Interviewer: The target is a 3'-5' exoribonuclease from Enterobacterales, or possibly one domain of it: MLVMNHVMLDIETLDVEKTAYILSVGAAFFVPETGEVGPGFYQVISLDHEQAGRTIAPSTVKWWMYQSSEAKNENFGGTKDLLDVLNEFVAFVLHNRNGRVKVWGNGKEFDCTIMHHALSQAGLECPWSFRDTLDVRTILALGESKGIFSHADKKFTGIRHTAFDDVLFQIALVSHIYMNLNKK

The starting minibinder is: MTREELEQELEEQLEFAVLLSKLIRKQKKIAGGESRDQLEEALEVIPESAFEFLEDFIRKMKEAERQ

A model of the two together, with the target as the first chain:
Amino acid sequence: MLVMNHVMLDIETLDVEKTAYILSVGAAFFVPETGEVGPGFYQVISLDHEQAGRTIAPSTVKWWMYQSSEAKNENFGGTKDLLDVLNEFVAFVLHNRNGRVKVWGNGKEFDCTIMHHALSQAGLECPWSFRDTLDVRTILALGESKGIFSHADKKFTGIRHTAFDDVLFQIALVSHIYMNLNKK
Amino acid sequence: MTREELEQELEEQLEFAVLLSKLIRKQKKIAGGESRDQLEEALEVIPESAFEFLEDFIRKMKEAERQ
């Protein structure tokens, strides 16, 4: 039986640096070899309070001004404070893991790094090792080189603008490539 | 896109800019190499969908005048 120990992580932010102001956090456990999706997590962070020490980039704000009304409504409508969301996220990972977790980001130097920084800033222990982070972009590049995946395929480039929708989409992409690479 | 849809989209854009303005006033740190002036400029952006609508709307108005 395959162990469910992979987590897809996607965050939405107002900056691209490790100190980025965080808007939302989406995550789900999954099995890359089968595409099975396990427990999920999705929280949107309240804008009522400063995220002290976190940064906003004008270029990222400008990018948000160009996004759809749906994406803006989803990512800017949160009701929970950052610290509460971080505690719930850690609890989510710890309660659902079976051994060591592998955490994926798109790219991992964005999602995993920013989340790790936010947890450390909050005095919370990160539930994964930096050695256990994996990058969606690396798998996509391998899939493309093998003819399994193409960036020109609109089905793979659509279309959701919430962190959780992106998690599910990224799981489908990764799992598609994993399954095709593992065919006997 | 209809005129009513354009008005709705522009109203939503304004409401979003107001929301961001309130958030920006609370948040003290800006990304390195950028400034608050750039942040204020970012809030003035009109969405691409609205630009595309305006171009199409103007074209349709010119065609209607010929009829």

Designer: Nothing here is measured; all structures and effects on binding are a model's predictions.

Interviewer: What happens with F to L at position 16, L to M at 20 and L to N at 39?

Designer: Predicted binding is weaker. In the binder's first helix, F16 rests against target W64, M65, K72 and F76, and leucine loses W64. M20 adds target L14 and V61, while polar N39, in the second helix, gives up target P58. The binder also shifts, so no single replacement can be blamed. The starting design remains the reference.

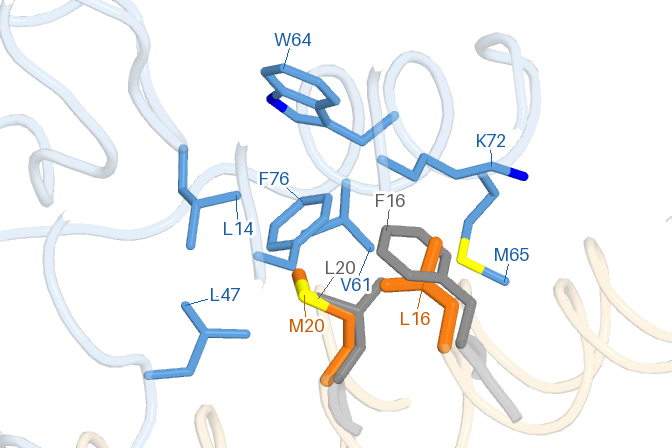
F to L at position 16 and L to M at 20 near target W64, M65 and F76, with old side chains gray, new ones orange and target residues blue. Here and below, any dashes link polar atoms that lie close in one sampled model; the text follows the consensus of the predictions, so the two can differ.

Interviewer: And F to L at position 16 alone?

Designer: That is predicted to impair binding. Leucine keeps target K72 and F76 but loses W64 and M65. It probably cannot cover this largely hydrophobic patch as a broad aromatic ring does.

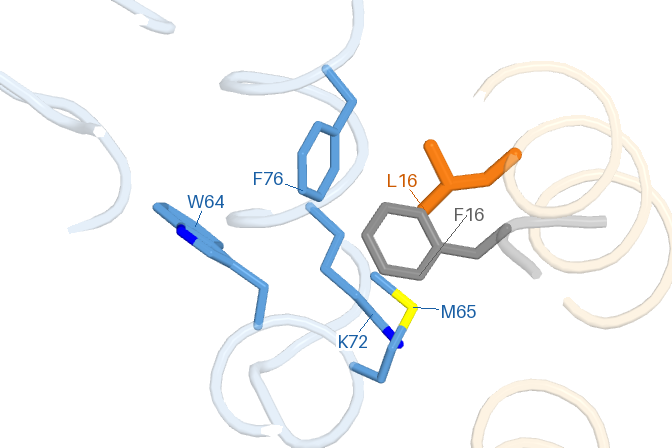
F to L at position 16, with target W64, M65, K72 and F76.

Interviewer: What about Q to V at position 13?

Designer: Predicted affinity decreases sharply. Q13, in the first helix, hydrogen-bonds to target K72 and the backbone of M65. Valine cannot make those bonds and suits helices less well. Either could matter, but the variant has no reliable placement to inspect.

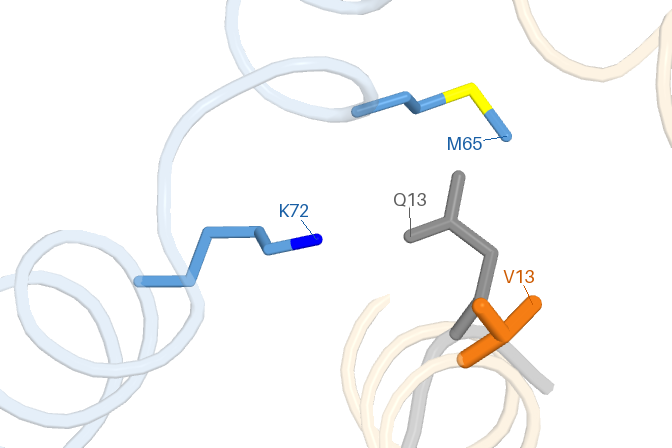
Q to V at position 13, with target M65 and K72.

Interviewer: How about F to Y at position 16, A to V at 31 and L to F at 39?

Designer: This design is predicted to bind more weakly. The binder shifts, and Y16 leaves target W64, M65 and K72 for N73 and G77, keeping F76. In the loop, V31 loses alanine's backbone hydrogen bond to target I56, while F39 still meets P58. Their separate effects are unknown.

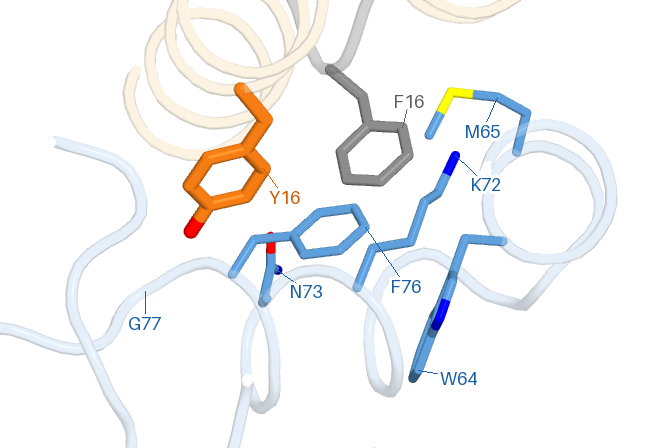
F to Y at position 16, with target W64, M65, N73 and F76.

Interviewer: What of E to A at position 12, Q to I at 27 and K to L at 28?

Designer: They are predicted to be strongly deleterious. These first-helix side chains make polar links to the target: E12 to S69, Q27 to the backbone of Q51 and R54, and K28 a salt bridge to E50. Nonpolar replacements cannot supply these, a plausible cause, though no dependable complex emerges.

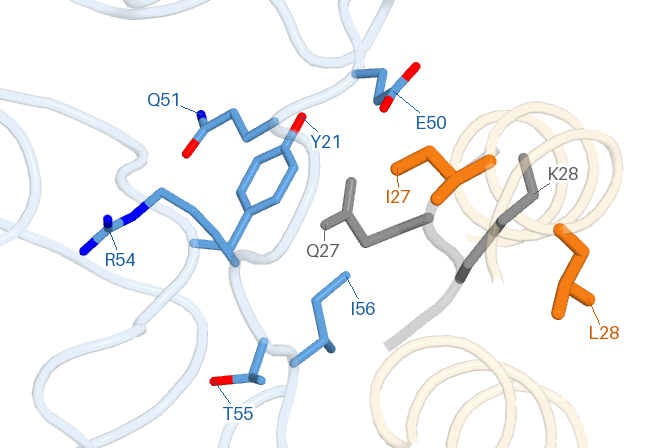
Q to I at position 27 and K to L at 28, with target E50, Q51 and R54.

Interviewer: And K to R at position 26, S to G at 35 and E to V at 55?

Designer: The design is predicted to bind much more tightly and becomes the reference. In the first helix, K26 hydrogen-bonds to the backbone of target D48; arginine bonds to that of L47 and lies along D48, H49 and E50, an acidic stretch suited to positive charge. Second-helix positions 35 and 55 make no lasting target contact before or after. The binder also resettles, bringing its I30 against target E50 and A52, so the credit belongs to the set.

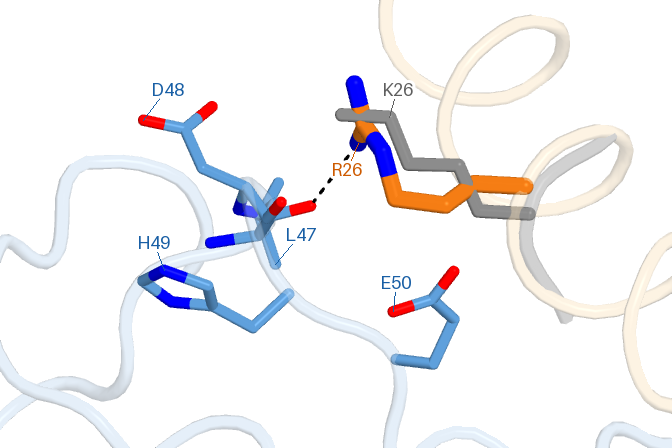
K to R at position 26, with target L47, D48, H49 and E50.

Interviewer: What does S to V at position 49 do?

Designer: Predicted affinity increases, making this the new reference. Serine, in the second helix, touches target M65; valine reaches K62 and Y66 too, and binder F53 joins in against M65 and Y66. A nonpolar side chain probably suits that surface better. Binder Q13 loses its hydrogen bonds, so they appear dispensable here.

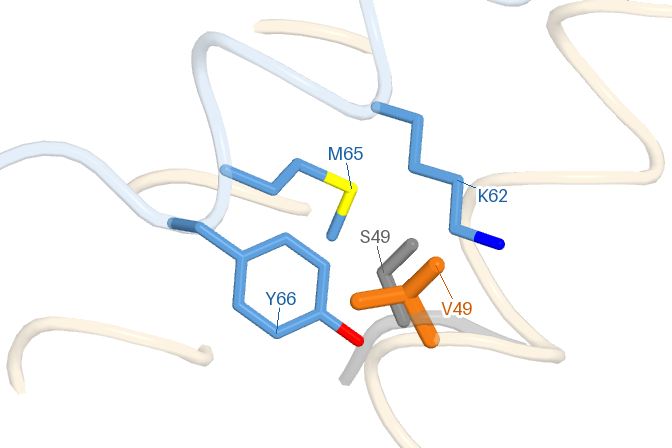
S to V at position 49, with target K62, M65 and Y66.

Interviewer: What about R to K at position 26?

Designer: It is predicted to be neutral, so arginine stays. Lysine loses target H49 but hydrogen-bonds to the backbone of both L47 and D48. Either long, positive side chain seems to serve, suggesting that arginine alone does not explain the earlier gain.

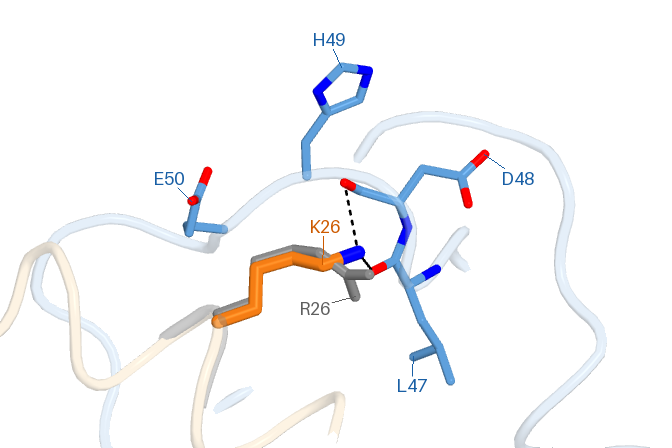
R to K at position 26, with target L47, D48, H49 and E50.

Interviewer: And E to Q at position 12?

Designer: Predicted binding is about the same, and the reference stands. Glutamine keeps the hydrogen bond to target S69, so the negative charge appears unnecessary.

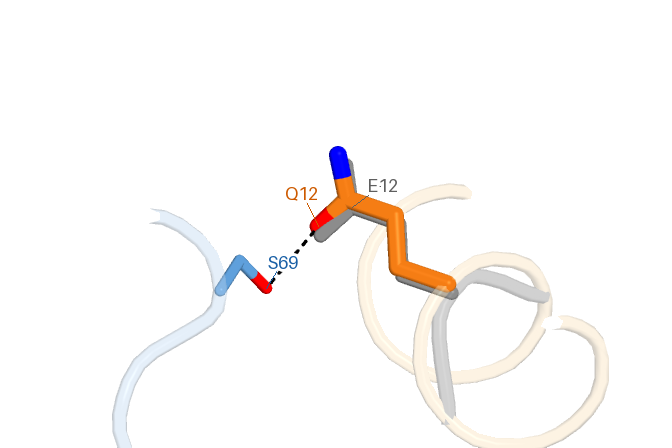
E to Q at position 12, with target S69.

Interviewer: How do F to Y at position 16, L to M at 39 and E to Y at 41 fare?

Designer: Predicted affinity is essentially unchanged, and none is kept. Y16 loses target W64 and M65 but retains K72 and F76 and gains a hydrogen bond to the backbone of N73, which may compensate. In the second helix, M39 and Y41 preserve contacts with target I56 and P58 respectively.

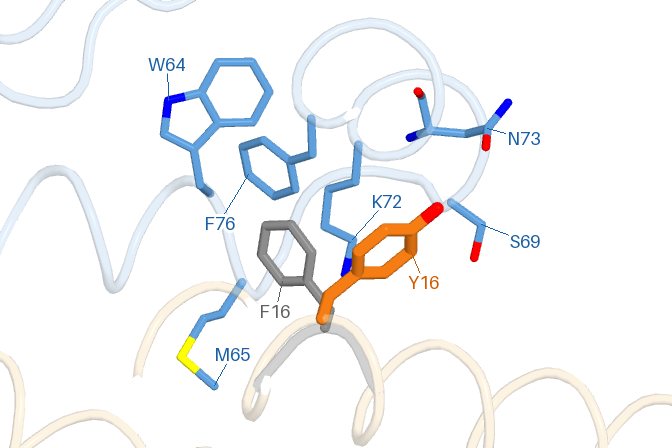
F to Y at position 16, with target W64, M65, K72, N73 and F76.

Interviewer: What about L to V at position 19?

Designer: That is predicted to be neutral and is not carried forward. Leucine, in the first helix, nestles against target L47 and F76, which the shorter valine only grazes. Binder L23 gains target L14, perhaps offsetting the loss.

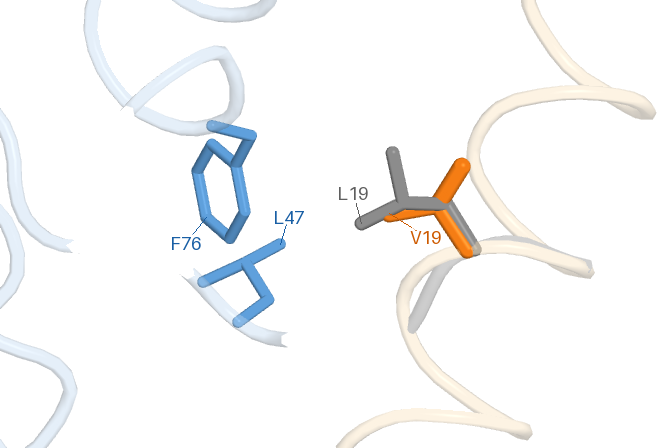
L to V at position 19, with target L47 and F76.

Interviewer: And E to L at position 12, E to R at 41 and A to F at 50?

Designer: Predicted binding hardly changes, so the reference stays. L12 gives up the hydrogen bond to target S69, and R41 loosens the contact with P58. Second-helix F50, like alanine, only brushes target M65. These positions seem peripheral.

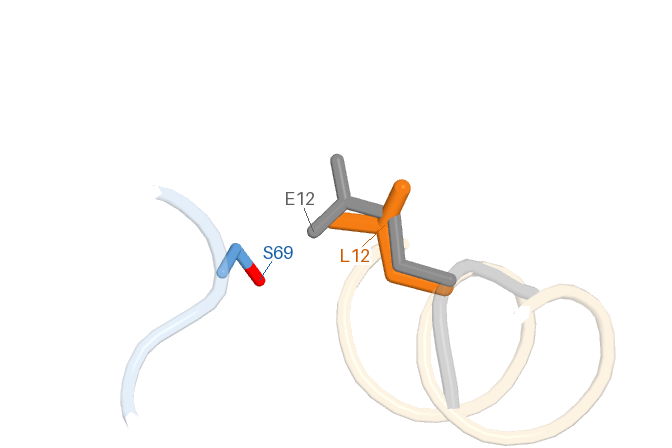
E to L at position 12, with target S69.

Interviewer: What of E to I at position 7, Q to L at 38 and A to S at 42?

Designer: Together they are predicted to be neutral and are not kept. Position 7, in the first helix, stays clear of the target. In the second, L38 makes firmer contact with target P58 while S42 loosens its own, possibly an even trade.

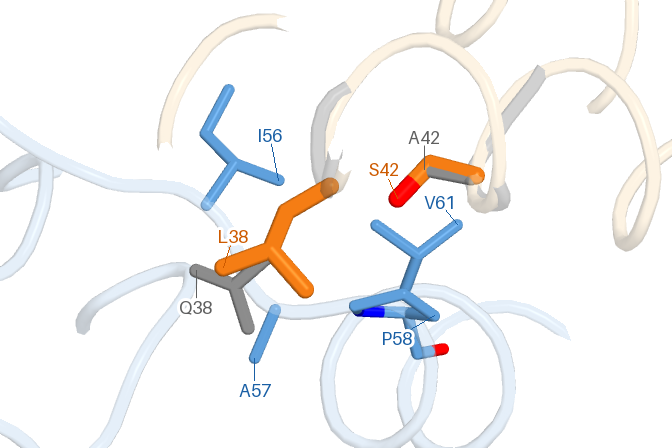
A to S at position 42 and Q to L at 38, with target I56, P58 and V61.

Interviewer: How about E to P at position 12, L to Q at 39 and I to T at 46?

Designer: Predicted binding is far weaker, and the reference holds. Proline tends to break helices, and the other replacements put polar groups where L39 meets target I56 and second-helix I46 meets V61 and M65. Any could contribute; the variant's placement is too uncertain to say.

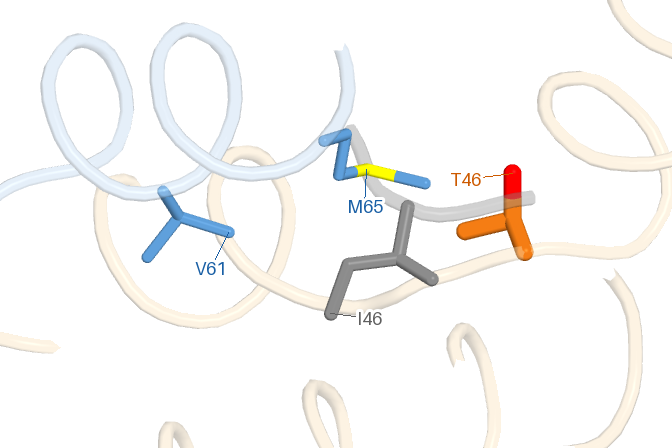
I to T at position 46, laid onto the reference's pose, with target V61 and M65.

Interviewer: And I to F at position 24, A to Y at 42 and I to M at 46?

Designer: They are predicted to impair binding severely. First-helix F24 moves from target V61 to I56 and P58, Y42 adds V61 to its P58 contact, and M46 only skims V61 and M65. The larger rings may crowd this patch, but the contacts do not clearly explain so large a loss.

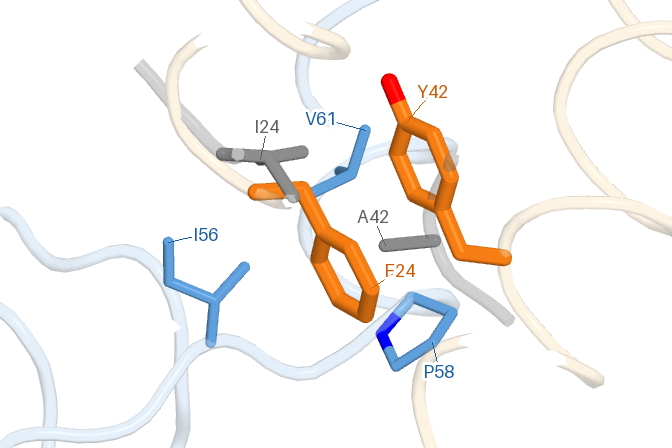
I to F at position 24 and A to Y at 42, with target I56, P58 and V61.

Interviewer: Which design is best overall?

Designer: The reference carrying R26, G35, V49 and V55, which is predicted to bind much more tightly than the start, with a confidently modelled interface: MTREELEQELEEQLEFAVLLSKLIRRQKKIAGGEGRDQLEEALEVIPEVAFEFLVDFIRKMKEAERQ

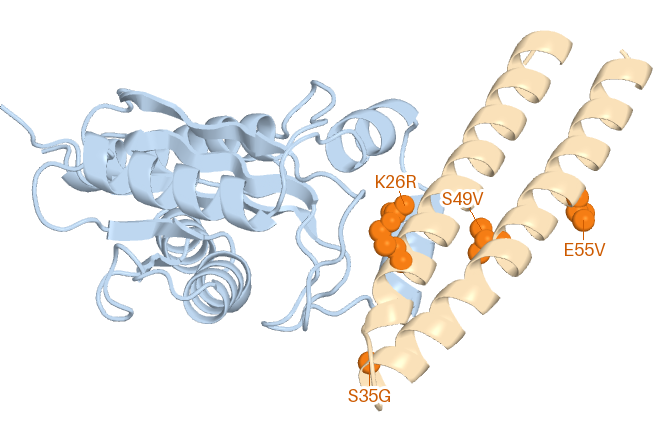
The final complex, with the target pale blue, the binder pale orange and side chains that differ from the start as orange spheres.

Interviewer: What does this target want from a binder?

Designer: The predictions favor broad hydrophobic coverage. That means an aromatic ring at binder position 16, with phenylalanine spanning target W64, M65, K72 and F76, and L20 and L23 alongside. It also means nonpolar I24, I46, V49 and F53 over target V61, K62, M65 and Y66. Along the target's loop, they favor arginine or lysine at binder position 26 and retaining Q27 for its backbone hydrogen bonds. Binder positions 12, 19 and 41 tolerate some variety.

They argue against leucine at 16 and, in the starting design, valine at 13. More tentatively, since these appear only in combinations, they disfavor proline at 12, nonpolar residues at 27 and 28, polar ones at 39 and 46, and bulky rings at 24 and 42.